# Side-chain substitutions in a nanobody designed against a phage tail protein

A site made mostly of β-strands poses a mixed chemical problem: exposed backbone groups need hydrogen-bond partners, nonpolar side chains need cover, and nearby charges need either water or a complementary group. The site on this target, a phage tail protein from Hyphomicrobiales (possibly a single domain of it), presented all three.

Target sequence: MSIWDLHYNALYSSPLAVDAVLVVACGDPPRTIRAFDKTAPKTISFQSGDVLTIAPAAMVRASDLADVDPADLRDAQLTLNGKTWRVVNHQPVPAPTGEAGGEIMLMLSEV

Starting nanobody (VHH) sequence: EVKLVESGGGLVQPGGSLRLSCAASGGTYSNYNDGWYRQTPGKQRDLVADINNGGSTYYGDSVKGRFTISRDNTKNTVYLQMNSLKPEDTAVYYCARIVFIIFGGYAYEADYWGQGTQVTVSS

Predicted complex (target, then binder):
């Protein structure tokens, strides 16, 4: 058990995280995981006509998804703070030293 | 900056097939979805199908089993094979690349759109 495992366990036990319900595939039971809710909408315009918006997202511990095939995250559903979202992509966010599995950002879309 | 050029639209009879192509150029990104959206007059653009950078696909309910999205990474081109076309598939079809960027603990998206190609399904 690394120092980063202790760090993430403490961070995700804090009141800043919420319980989220993840359903990965039809027939799998729902699982409850801790998540940081990053779903607040904003729009930011860039020069040259590009538009950058905050994508609805959630941050979770990689360890909570260790048994999940990354391909199965496509089309999974995540419910947090009373709203259900479809997972449209994901990106690993490793621990700074690379010693633990780190976190995963889940990119979300409205169902 | 990503540039997208669609081709392959046209007029087709019900039950027919079309293949749309979307050639992408510019910008190198590791986390993105390529997709096809369609729009009829007076309505919002609807997601038809998309494919993420890892190859996982999603289809809207009205096109499941009839349409297939694919990507040729060597040509940086995304395809939509449309089979068993119906009059309700008539729309302008847009290709899009949605690029995801993580910065400062948040996820951001930048959307790049093609100009659209008309698909008309009529006898």
């Amino acid at each position: 058990m690394s120092i980063w495992d202790l760090h993430y366990n403490a961070l995700y036990s804090s009141p800043l995280a919420v319980d989220a319900v993840l359903v990965v595939a039809c027939g799998d039971p729902p699982r409850t995981i801790r998540a940081f809710d990053k779903t607040a909408p904003k729009t930011i315009s860039f020069q040259s006509g590009d538009v950058l918006t905050i994508a609805p997202a959630a941050m979770v511990r990689a360890s909570d998804l260790a048994d999940v095939d990354p391909a199965d995250l496509r089309d999974a559903q995540l419910t947090l703070n009373g709203k259900t979202w479809r997972v449209v992509n994901h990106q690993p966010v490793p621990a700074p030293t690379g010693e633990a599995g780190g976190e995963i950002m889940l990119m979300l879309s409205e169902v | 900056e990503v540039k997208l050029v669609e081709s392959g639209g046209g007029l087709v009879q019900p039950g027919g097939s079309l293949r749309l192509s979307c050639a992408a150029s510019g910008g190198t990104y590791s986390n993105y979805n390529d997709g096809w959206y369609r729009q009829t007059p007076g309505k919002q653009r609807d997601l038809v199908a998309d494919i993420n950078n890892g190859g996982s696909t999603y289809y809207g309910d009205s096109v499941k089993g009839r349409f297939t999205i694919s990507r040729d990474n060597t040509k940086n081109t995304v395809y939509l094979q449309m089979n068993s076309l119906k009059p309700e598939d008539t729309a302008v079809y847009y290709c899009a690349r949605i690029v995801f960027i993580i910065f400062g603990g948040y996820a951001y998206e930048a959307d790049y759109w093609g100009q659209g190609t008309q698909v008309t399904v009529s006898s």

Residues were numbered sequentially along each chain, without an antibody numbering scheme. All structures and outcomes were computed rather than measured, with each effect taken from a comparison of how the predicted interfaces scored. In each round, a script made a pair of substitutions in the best design so far, so each outcome belonged to the pair.

In the starting model, the binder's CDR1 lay against target residues V88 to Q91, and CDR2 faced target R74, D75 and R86. CDR3 made backbone hydrogen bonds with target T53 and A55 and covered nonpolar side chains that included target L52, I54, M105 and M107.

## The arginines and the methionine patch

In round 1, D50E/I102T scored below the starting design. Binder D50 had formed a salt bridge with target R74, whereas the longer glutamate paired with target R86. Binder I102 had rested on target Q91, M105 and M107; threonine hydrogen-bonded to Q91 but left the methionines. Either the change of arginine partner or the loss of nonpolar cover could have been responsible.

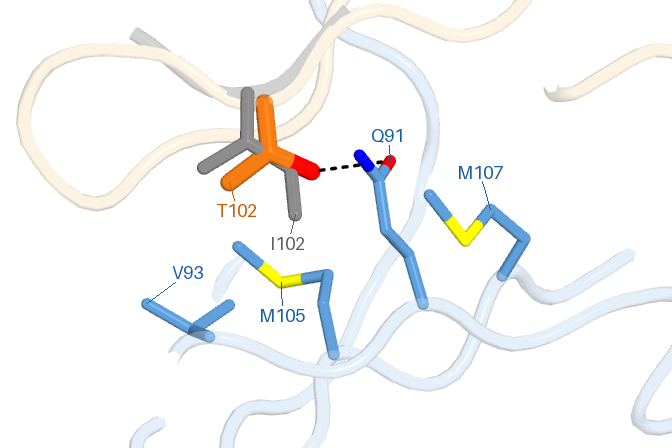
Binder I102T beside target Q91, M105 and M107, with the old side chain in gray, the new one in orange and target residues in blue. Here and below, any dashes link polar atoms that lie close in one sampled model; the text follows the consensus of the predictions, so the two can differ.

Round 2 tested D50S/I102L, which scored far below the starting design. The variant could not be placed reliably on the target, so its contacts were unknown. Serine lacks the charge that had paired with target R74, and leucine branches differently from isoleucine, which might have altered the fit against the methionines.

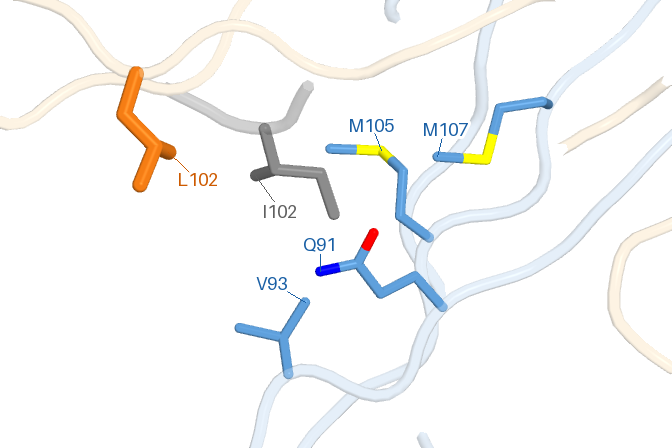
Binder I102L near target Q91, M105 and M107, with the variant laid onto the earlier design's pose.

## Around the strand facing CDR1

Y32L/Y106F, in round 3, scored below the starting design. The backbone of binder Y32 had hydrogen-bonded to target N89, which L32 only grazed. Binder Y106 had lain against target K38 and I54, and F106 made only faint contact there. Binder N33 also lost its hydrogen bonds to target V88 and N89. New interactions from CDR2, including a salt bridge from binder D50 to target R86, apparently did not offset the loosening of the other loops.

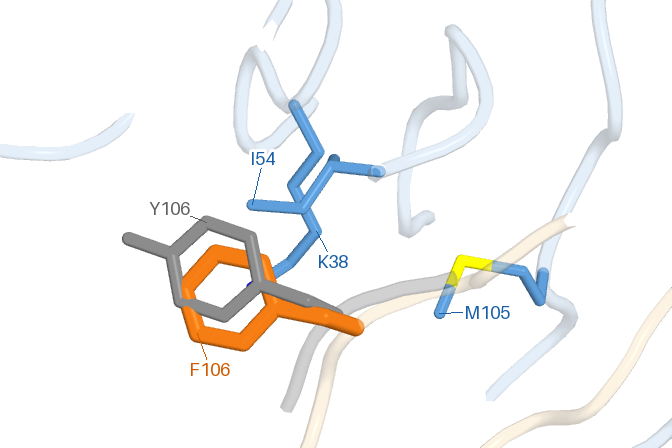
Binder Y106F with target K38, I54 and M105.

In round 4, N31S/N33Y also scored below the starting design. Binder N31 had hydrogen-bonded to target Q91 and the backbone of H90, and binder N33 to target N89 and the backbone of V88. The new serine bonded to N89, while the tyrosine simply leaned on V88. An asparagine amide can both donate and accept hydrogen bonds, which suits an exposed strand, and losing that pairing at position 33 may have contributed.

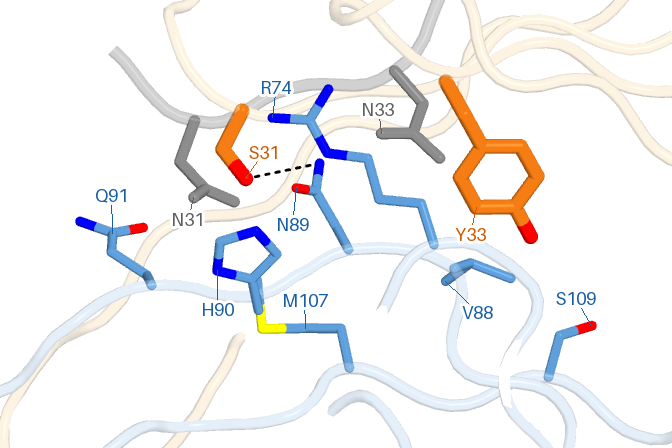
Binder N31S/N33Y along target V88, N89, H90 and Q91.

Round 5 introduced N31I/N52D, which scored above the starting design and became the best design so far. Binder I31 gave up the asparagine's hydrogen bonds but stayed against target Q91, so those bonds were dispensable in this combination. Binder N52 had only brushed target R74, whereas D52 settled against it and formed a salt bridge. The backbone of binder S56 gained a hydrogen bond to the same arginine, although CDR3 lost some contact with the methionines. Better charge pairing at R74 was a plausible source of the gain, but it was not tested apart from N31I.

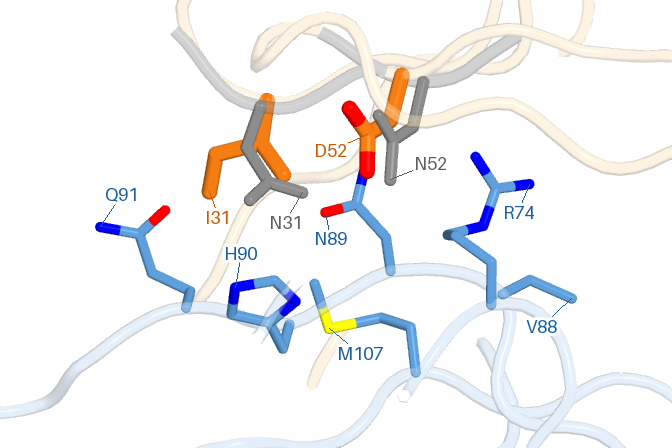
Binder N31I/N52D with target R74, N89, H90 and Q91.

## The surfaces beneath CDR3 and CDR2

In round 6, G105W/A107R scored far below the best design so far. The backbone of binder G105 had hydrogen-bonded to target K38, and tryptophan replaced that bond with packing. Binder R107 kept the backbone pairing with target A55 and added hydrogen bonds, but lacked alanine's contact with target M107. Binder F100 also lost target A55, and binder Y106 lost target K38. The contacts alone did not explain so large a drop. The loop may have needed glycine's flexibility, or a positive charge may have been costly beside K38.

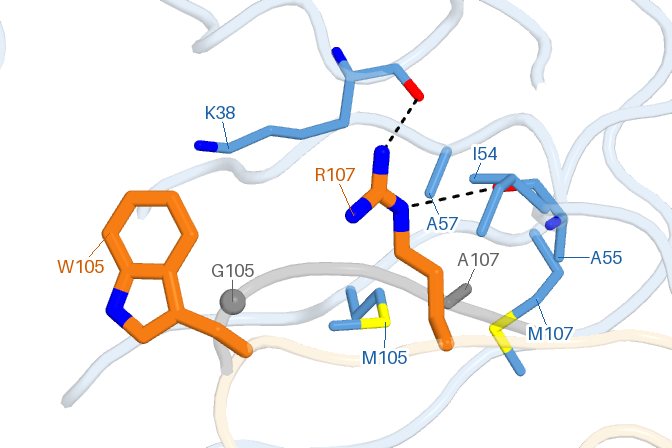
Binder G105W/A107R near target K38, A55, M105 and M107.

The round 7 pair, Y58L/Y108W, scored below the best design so far. Binder Y58 had lain against target R74 and R86; leucine kept R74 but exchanged R86 for D75. Binder W108 retained the tyrosine's contacts with target L52 and I54 and also reached I44. Aromatic rings associate favorably with arginine, so removing the ring at position 58 may have cost more than the longer reach at 108 returned.

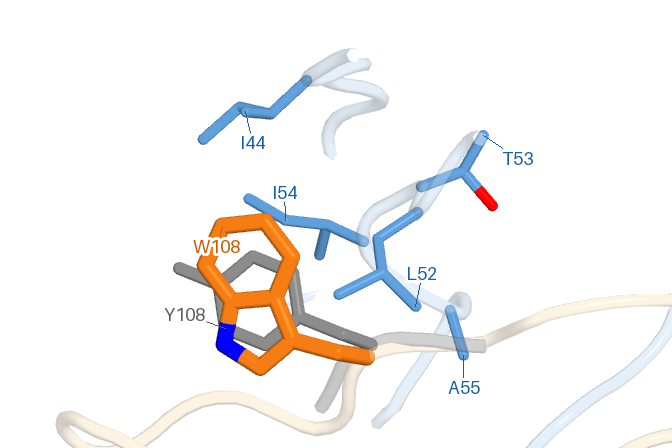
Binder Y108W with target I44, L52 and I54.

Round 8, with Y32F/F100H, scored far below the best design so far. No dependable binding geometry emerged. Binder Y32 had by then been only marginally in contact with target N89, while binder F100 had spanned target A55, N89 and M107 in the middle of the site. Placing a smaller, polar ring at that central position seemed the likelier cause.

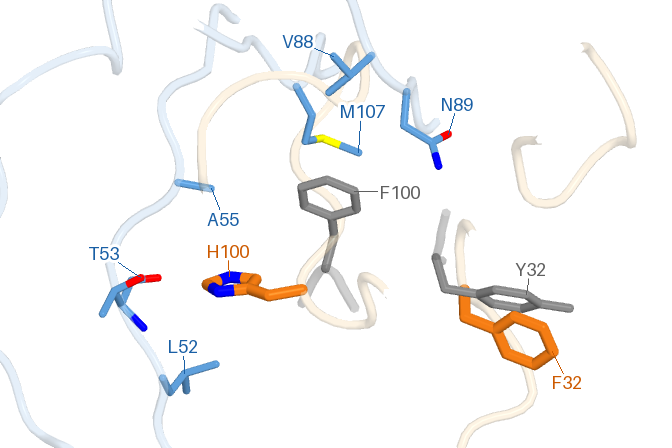
Binder Y32F/F100H, superimposed on the earlier design's pose, near target A55, N89 and M107.

D50Q/Y108F followed in round 9 and scored far below the best design so far. Its position on the target was likewise uncertain. Glutamine removed the charge with which binder D50 had engaged target R74, while phenylalanine removed only the hydroxyl from a ring that had covered target L52 and I54. Together with rounds 1 and 2, this suggested that both the charge and the short reach of aspartate mattered, though D50 was never changed alone.

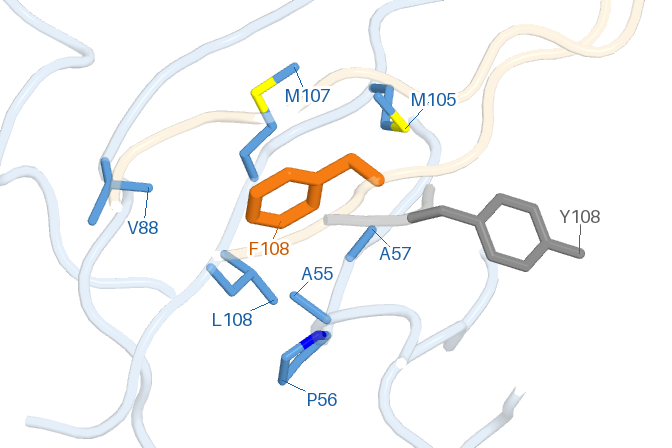
Binder Y108F with target A55, A57, V88, M105 and M107.

## The helical rim and the opposite edge

In round 10, Y58H/Y112F scored about level with the best design so far and was not carried forward. Binder H58 kept the tyrosine's contact with target R86, lost R74 and hydrogen-bonded to D75. Binder position 112 had no consistent contact as either residue. The result was compatible with a polar ring standing in for tyrosine at position 58, trading one interaction for another.

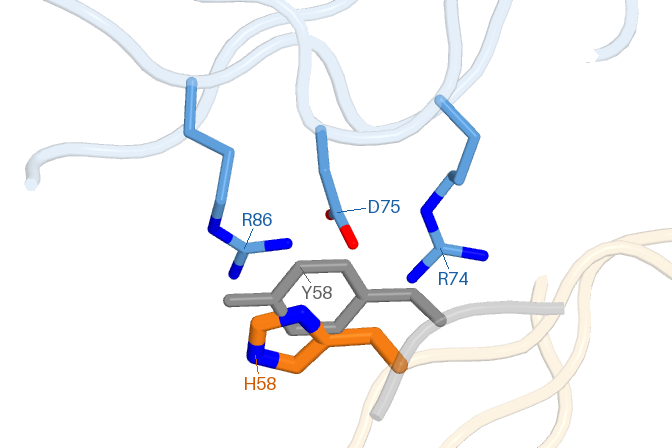
Binder Y58H with target R74, D75 and R86.

S56R/A110Y, in round 11, scored above the best design so far, and both substitutions were kept. Binder R56 preserved serine's backbone hydrogen bond to target R74 and extended over target P70, A71 and H90. Its long side chain appeared to serve as a packing surface, since it formed no salt bridge. Across the site, binder Y110 covered target L52, which alanine had scarcely reached. Both substitutions broadened the interface, and either could have supplied the gain.

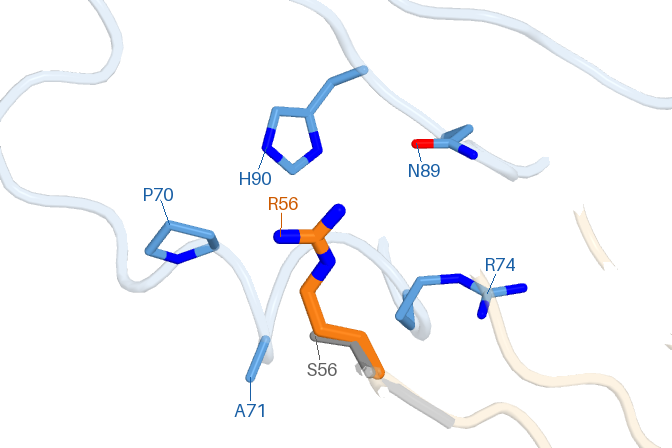
Binder S56R with target P70, A71, R74 and H90.

## The central strands and their backbone groups

Round 12 tested Y32H/N33T, which scored far below the best design so far. Binder H32 made a backbone hydrogen bond to target N89, where tyrosine had made little contact. Binder T33 also bonded to N89 but lacked asparagine's bond to the backbone of target V88. In CDR2, R56 withdrew from target P70 and H90, and Y58 from target R74. As in round 4, the result hinted that N33 helped to seat the binder on the strand.

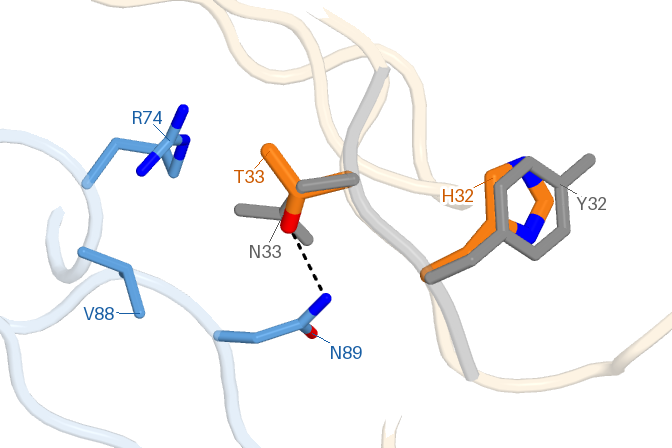
Binder Y32H/N33T with target R74, V88 and N89.

In round 13, I31L/E109P scored far below the best design so far. The prediction gave no trustworthy arrangement of the complex. Binder E109 had shared a backbone hydrogen bond with target T53. Proline has no amide hydrogen and restricts the backbone, so it could have disrupted that pairing. An effect of reshaping binder residue 31, which had rested on target Q91, could not be excluded.

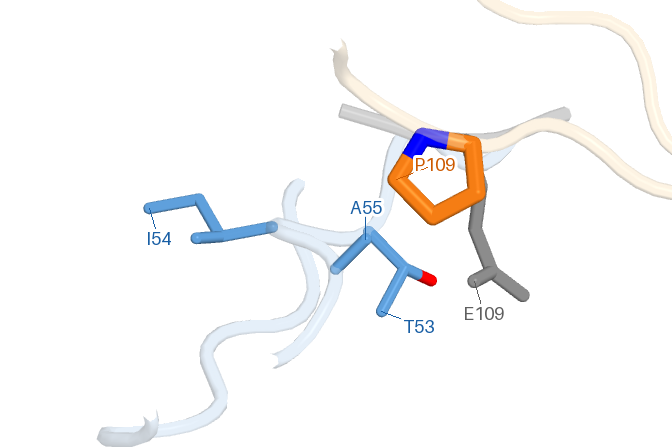
Binder E109P beside target T53, I54 and A55, with the variant overlaid on the earlier design's pose.

The substitutions of round 14, I31Y/F100I, scored far below the best design so far. The binder moved on the target: residue 31 left target Q91 for I44 and F46, and residue 100 left target A55, N89 and M107 for I44 and I54. The salt bridge from binder D52 to target R74 disappeared, as did the hydrogen bonds from binder N33 to target V88 and from binder N53 to target N89. Read with round 8, this suggested that F100 helped to fix the orientation, although the bulk of Y31 might also have displaced it.

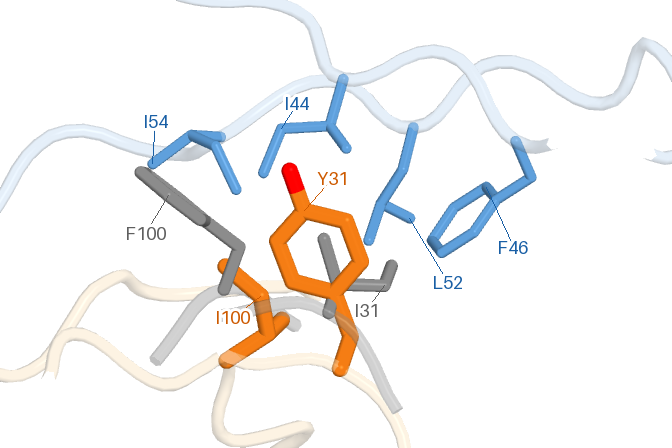
Binder I31Y/F100I near target I44, F46 and I54, with the old binder laid onto the new pose.

## The nonpolar face around the methionines

In round 15, A107V/Y108I scored above the best design so far and replaced it. Binder V107 kept alanine's backbone bond to target A55 and its contact with M107, and also fitted against target A55, A57 and M105. Binder I108 stayed on target L52 but gave up I54. Nearby, binder I31 and I102 gained contact with target M107, and binder Y106 left target K38 to hydrogen-bond with K42. A compact nonpolar side chain plausibly suited this patch better than the smaller alanine or the charged arginine of round 6, though Y108I may have shared in the effect.

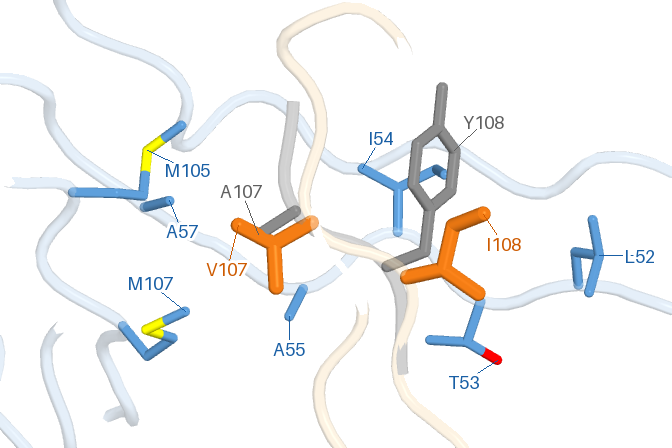
Binder A107V/Y108I with target L52, A55, A57, M105 and M107.

D52E/I102V, in round 16, scored below the best design so far and was discarded. Binder E52 retained the negative charge but lost aspartate's salt bridge to target R74, and binder R56 and Y58 lost interactions with that arginine too. The shorter binder V102 still met target Q91 and M105 but no longer reached M107. Both substitutions preserved chemical class, which pointed to side-chain length at one or both positions.

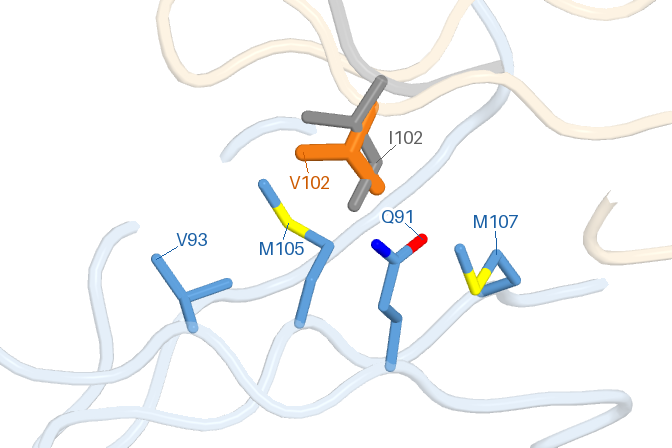
Binder I102V with target Q91, V93, M105 and M107.

## The interface as a whole

The best design overall came from round 15 and carried N31I/N52D/S56R/A107V/Y108I/A110Y. It scored far above the starting design, and its interface was predicted with confidence.

Final sequence: EVKLVESGGGLVQPGGSLRLSCAASGGTYSIYNDGWYRQTPGKQRDLVADIDNGGRTYYGDSVKGRFTISRDNTKNTVYLQMNSLKPEDTAVYYCARIVFIIFGGYVIEYDYWGQGTQVTVSS

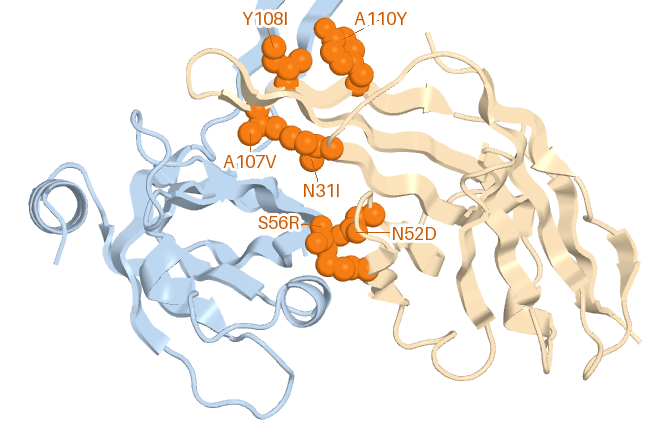
The whole final complex, with the target in pale blue, the binder in pale orange and side chains that differ from the start as orange spheres.

On the polar side of this target, the predictions favored short acidic side chains at binder positions 50 and 52, both paired with target R74. They also favored a long arginine at binder 56, tyrosine or histidine at 58, and asparagine at 33 to engage target V88 and N89.

On the nonpolar side, they favored binder F100 at the center, with binder I31, I102 and V107 gathered around target M107, and binder I108 and Y110 over target L52. The backbones of binder residues 105, 107 and 109 remained hydrogen-bonded to target K38, A55 and T53, respectively.

With the caveat that every substitution was tested in a pair, the predictions argued against neutralizing binder D50, lengthening either aspartate, or replacing binder N33, F100 or I102. They also disfavored bulk at binder 105 combined with positive charge at 107, and proline at 109, where the binder's backbone paired with the target's.